# Side-chain swaps in a nanobody against a SnoaL-like protein

The target was a SnoaL-like domain-containing protein from Actinomycetospora, possibly one domain of it.

Target sequence: MSSSEAVAVARRLYEGFAARDTAAIGAMLHPEVRVYQAGDLPWAGTYEGPAGVGEFLRALLGHVDPRVEIVDLFAAGDAVVQIGRSRGKALATGRPFDASEVHVLRIRDGLVARFEAFVDVAAFRRALS

Starting nanobody, numbered sequentially along the chain: QVQLQESGGGLVQAGGSLRLSCAASGTIDSNARMGWYRQAPGKEREFVATILSDGEAFYADSVKGRFTISRDNAKNTVYLQMNSLKPEDTAVYYCAVLESDDFFKEYWGQGTQVTVSS

All structures and changes in binding described here were predicted, and none was measured.

## 1. F58->R + S100->V + F103->L

The starting binder served as the first template. Its F58, in CDR2, touched target L111. In CDR3, S100 made a backbone hydrogen bond to target T22 and met A23, while F103 lay against target G54, L57 and R58.

According to the prediction, these swaps made the binder far better at holding the target, and this design became the template. Binder R58 and V100 kept their predecessors' contacts, while L103 touched only target R58. Valine may have suited the small, nonpolar A23, but no swap could be credited alone.

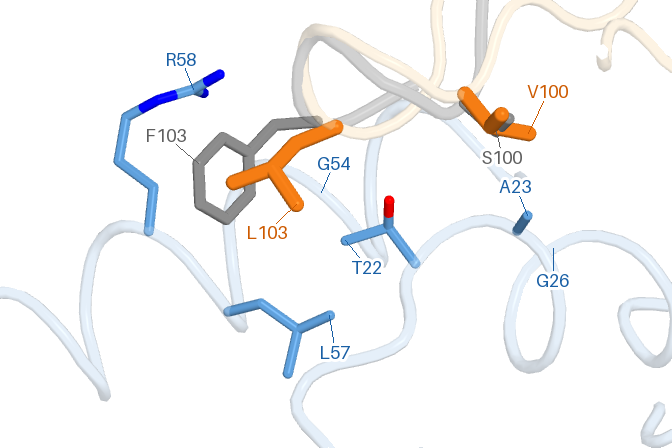
F103->L and S100->V near target T22, A23, G54, L57 and R58, with old side chains gray, new ones orange and target residues blue. Here and below, any dashes link polar atoms that lie close in one sampled model; the discussion ignores those that don't recur across predictions.

## 2. E106->M

Binder E106, in CDR3, rested against target P50. Predicted binding worsened sharply with methionine there, so the template stayed. M106 found no lasting contact, and on this template the swap seemed to give up a foothold without replacing it.

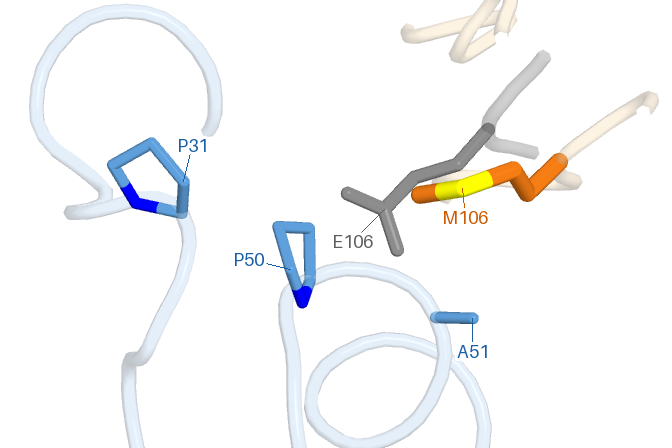
E106->M beside target P31, P50 and A51.

## 3. N31->Y + L98->Y + V100->M

Binder N31, in CDR1, grazed target A23. In CDR3, L98 touched target G26 and P50, and V100 met T22 and A23.

Applied to the template, the swaps strongly disfavored modelled binding and were dropped. The binder could no longer be placed reliably. All three side chains had grown, perhaps crowding the target helix around A23 and G26.

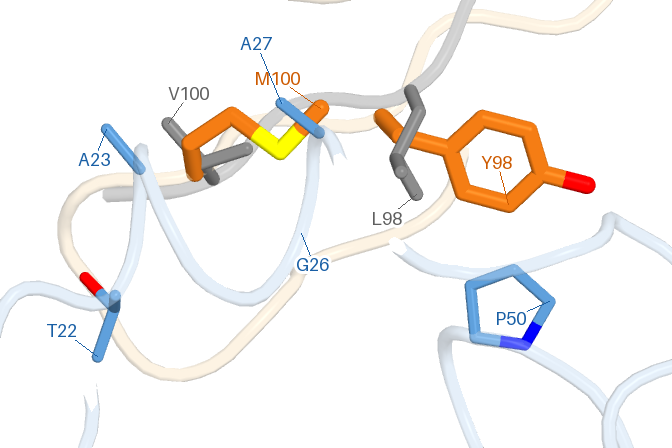
V100->M and L98->Y with target T22, A23, G26, A27 and P50.

## 4. R33->H + L52->M

Binder R33, in CDR1, hydrogen-bonded to the backbone of target G26 and L29. L52, in CDR2, touched target A27.

The prediction had this pair holding the target better, and it became the template. H33 sat against G26, and M52 stayed on A27. Binder R58 now hydrogen-bonded to the backbone of target A27 and L29 and touched P31, while binder D61 was no longer close to the like-charged target D109. Shortening residue 33 may have let the other arginine reach the target's backbone carbonyls.

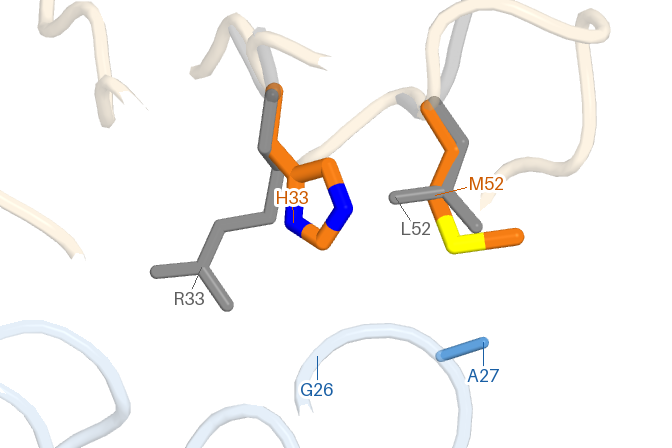
R33->H and L52->M by target G26 and A27, with the old binder laid onto the new pose.

## 5. L103->F

Binder L103 lay against target L57 and R58, with a backbone hydrogen bond to the latter. The computed verdict on restoring phenylalanine was much worse binding, and leucine stayed. No dependable pose emerged. Since the starting binder had accommodated F103, the ring's fit probably depended on the surrounding residues.

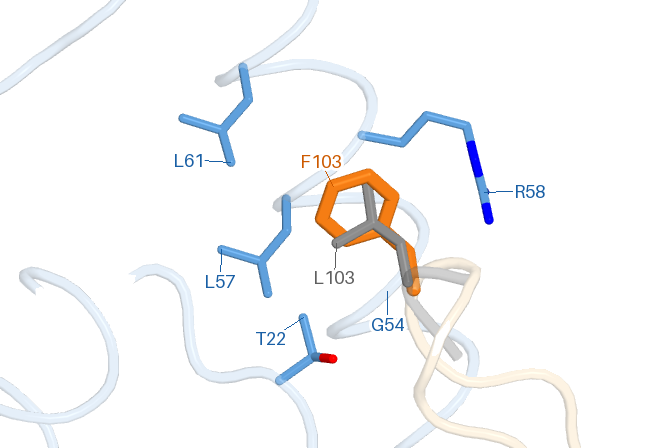
L103->F among target T22, G54, L57, R58 and L61.

## 6. R58->P + L98->M

Binder R58 hydrogen-bonded to target A27 and L29 and touched P31 and L111. Binder L98 met target P50 and A51.

Together the swaps were predicted to disfavor binding heavily and were discarded, with the binder's position left uncertain. Proline cannot donate arginine's hydrogen bonds and may have distorted the backbone, although L98->M could have contributed too.

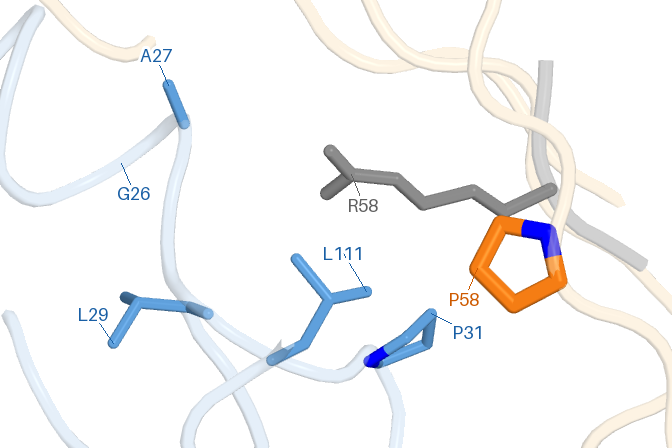
R58->P facing target G26, A27, L29, P31 and L111.

## 7. L103->I

Binder L103 still leaned on target L57 and R58. In the model, isoleucine made the binder far worse at holding the target, and the template was unchanged. No trustworthy complex was found. Isoleucine matches leucine in size but branches closer to the backbone, which may have strained this part of CDR3.

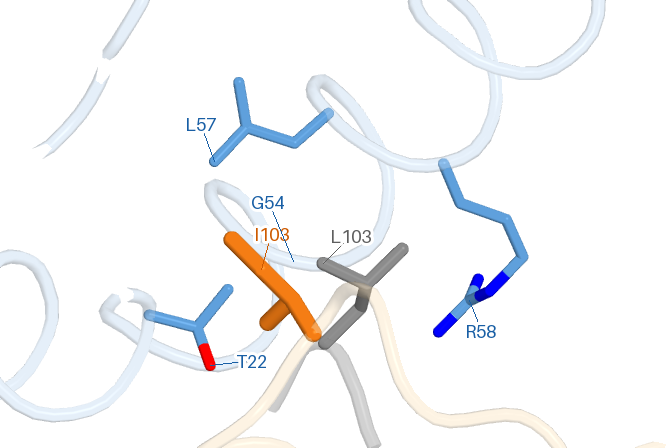
L103->I near target T22, G54, L57 and R58.

## 8. D101->L

Binder D101, in CDR3, only brushed target T22. Predicted binding fell steeply with leucine, which was not kept. The pose became unreliable, a result that so faint a contact did not explain. Aspartate may have helped to shape the loop or favored its exposure to water.

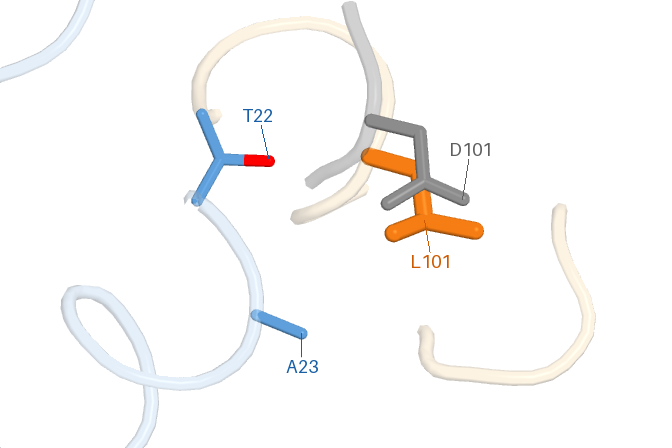
D101->L next to target T22 and A23.

## 9. E106->M

On the current template, binder E106 touched target A51. Here methionine favored computed binding, and the design became the template. M106 kept the A51 contact, and binder D101 gained a hydrogen bond to target T22.

The same swap had fared badly in design 2, before the changes at binder positions 33 and 52. A nonpolar side chain apparently paid off only when it could reach the target's alanine.

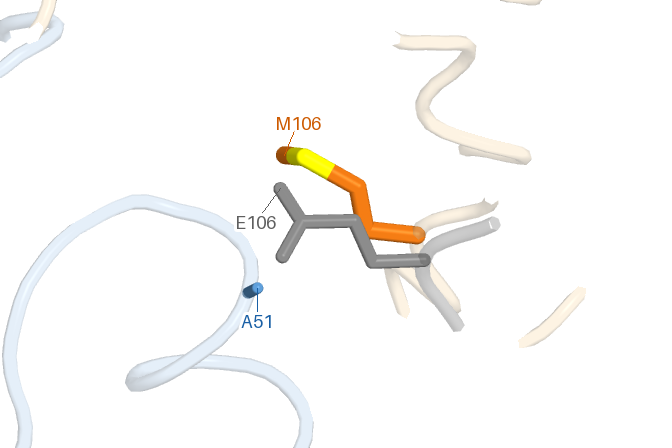
E106->M beside target A51.

## 10. D54->N

Binder D54, in CDR2, had no persistent contact with the target. According to the prediction, asparagine left the binder's hold about the same, and aspartate was retained. N54 also stayed clear of the target, suggesting that charge mattered little here.

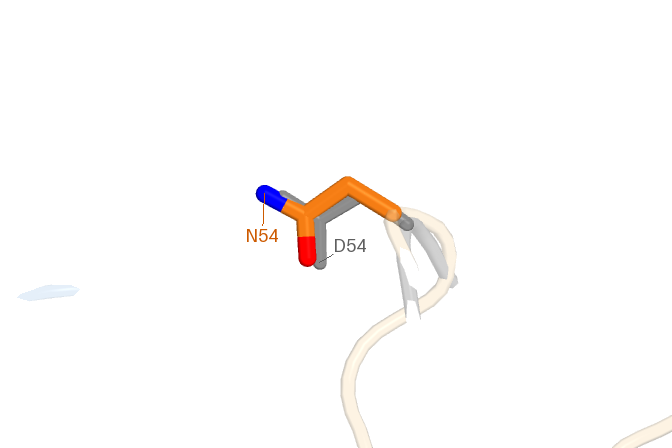
D54->N, with no target residue close enough to be drawn.

## 11. M52->L

Binder M52 rested on target A27. Modelled binding improved with the return to leucine, and this design became the template. L52 touched the same alanine, so the contacts did not explain the gain, though leucine's lower flexibility may have helped. The result hinted that R33->H had driven the gain in design 4.

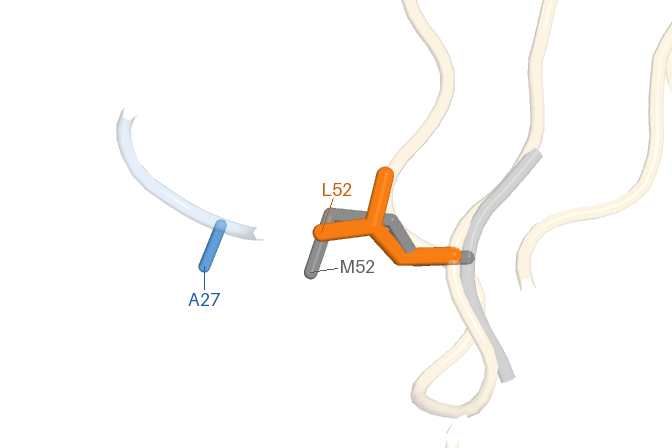
M52->L against target A27.

## 12. K105->Q

Binder K105, in CDR3, skimmed target R58. Applied to the template, glutamine was about neutral for predicted binding and was not adopted. Q105 made equally faint contact, so the two positive charges had probably cost little.

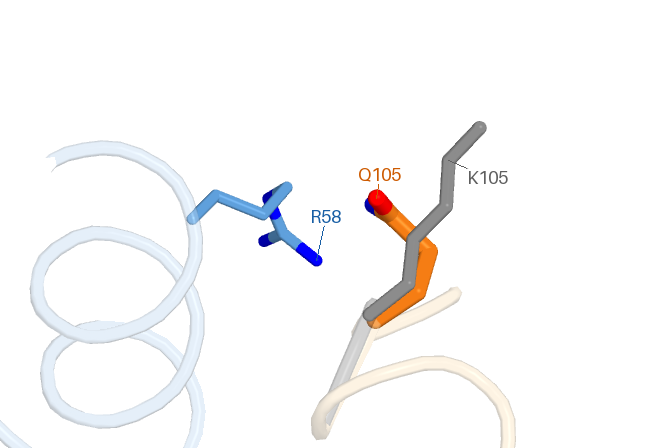
K105->Q near target R58.

## 13. V100->W

Binder V100 nestled against target T22 and A23, with a backbone hydrogen bond to T22. Tryptophan was predicted to make the binder far worse at holding the target, so valine stayed. The model settled on no credible pose. A bulky indole probably could not fit so near the helix, consistent with the possible crowding by methionine in design 3.

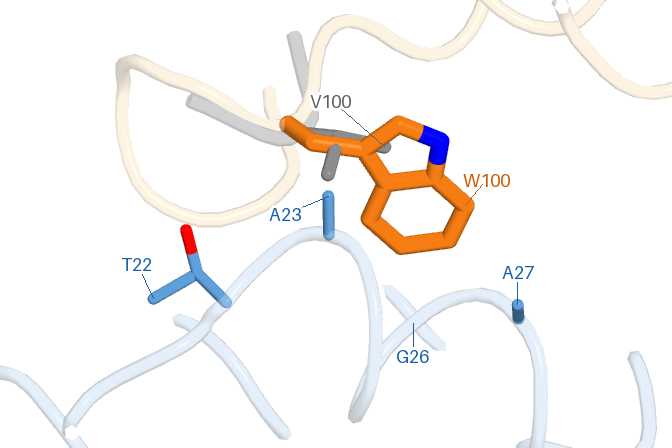
V100->W against target T22, A23, G26 and A27.

## 14. T50->V + L103->I + F104->P

Binder T50, in CDR2, grazed target P31, and L103 touched target L57 and R58. Binder F104, in CDR3, lay between two target helices, meeting T22, I25, G26, V53, G54 and L57.

Computed binding worsened greatly, and the swaps were dropped. The binder took a different pose, in which P104 met target V104, E116 and F118, V50 brushed target I83, and I103 had no stable partner. Proline may have reshaped CDR3, but isoleucine alone had already been damaging in design 7.

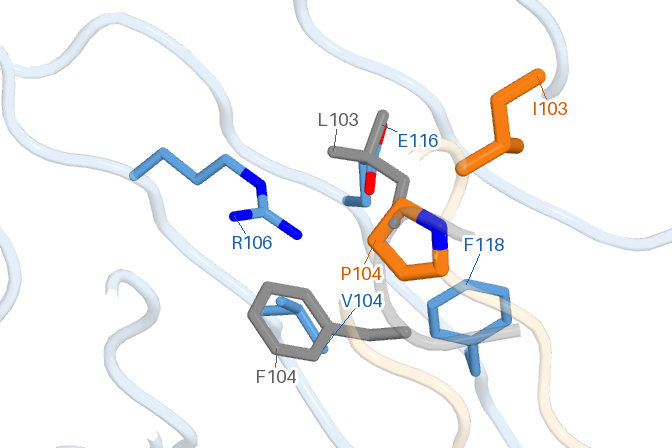
F104->P and L103->I with target V104, R106, E116 and F118, the old binder laid onto the new pose.

## 15. L103->W

The template's L103 lay against target L57 and R58. Tryptophan was roughly neutral for modelled binding, and leucine was retained. W103 kept those contacts and the backbone hydrogen bond, and also reached target R20, T22 and L61. However, binder V100 lost target A23, D102 lost its hydrogen bond to target R58, and F104 lost target V53. Gains and losses may have cancelled. Bulk alone was thus an unlikely explanation for design 5.

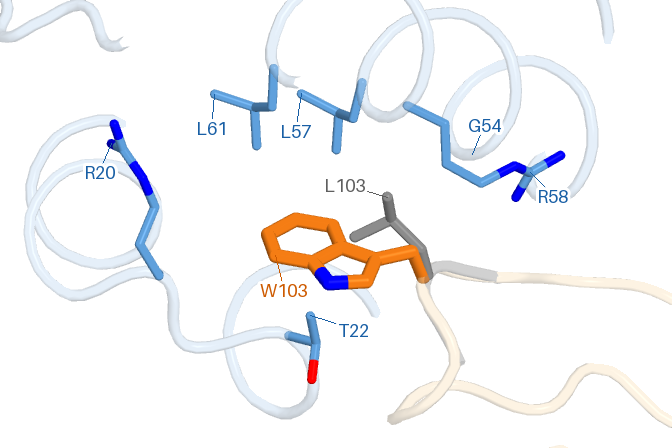
L103->W among target R20, T22, G54, L57, R58 and L61.

## 16. F104->L

Binder F104 spanned the target helices bearing T22 and L57. According to the prediction, leucine made the binder no better or worse at holding the target, and the template stayed. L104 touched only target V53 and G54, and binder V100, D101 and D102 each lost an interaction. The contacts did not explain why the outcome held steady, but the aromatic ring appeared dispensable.

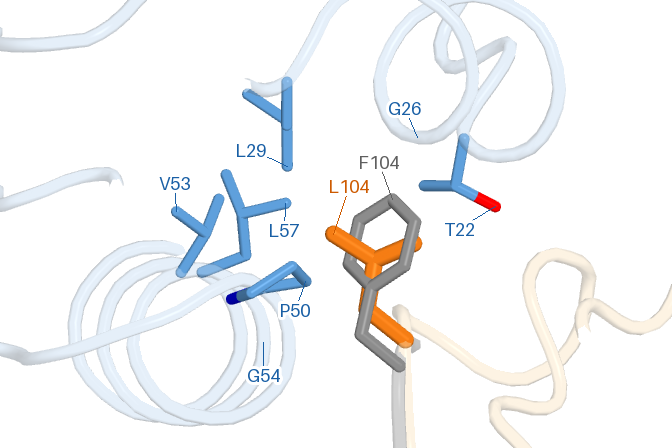
F104->L with target T22, G26, L29, P50, V53, G54 and L57.

## What the predictions favored

Design 11 was the best overall and was predicted to bind far better than the start. It carried R33->H + F58->R + S100->V + F103->L + E106->M.

Final sequence: QVQLQESGGGLVQAGGSLRLSCAASGTIDSNAHMGWYRQAPGKEREFVATILSDGEARYADSVKGRFTISRDNAKNTVYLQMNSLKPEDTAVYYCAVLEVDDLFKMYWGQGTQVTVSS

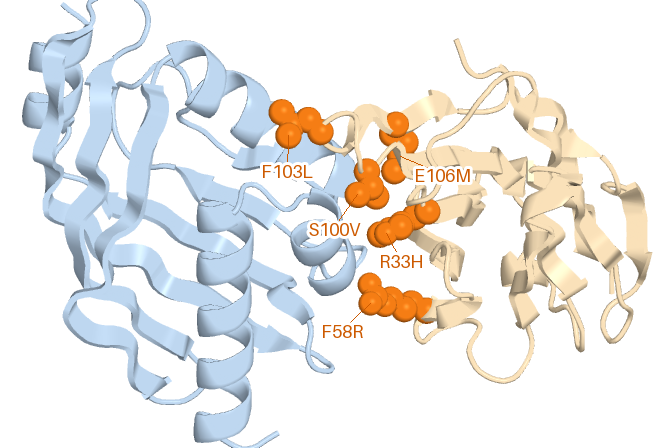
The whole final complex, with the target pale blue, the binder pale orange and side chains that differ from the start as orange spheres.

The predictions favored a largely nonpolar CDR3 laid across the target helices around T22 and G54. Binder position 104 took phenylalanine or leucine between them. Position 103 suited leucine against target L57 and R58, and tolerated tryptophan. A compact valine at binder 100 met target T22 and A23, with aspartate preferred to leucine at 101. Binder L98 covered target P50 and A51, and methionine at 106 helped on the template where it reached A51.

Outside CDR3, the favored arrangement put binder H33 on target G26 and binder L52 on target A27, while binder R58 hydrogen-bonded to the backbone of target A27 and L29. Conservative swaps at binder 54 and 105 mattered little.

The predictions argued against tryptophan at binder 100 and against isoleucine or, on the template tested, phenylalanine at 103. Tyrosines at binder 31 and 98 and prolines at 58 and 104 also looked risky, although they were tried only alongside other swaps.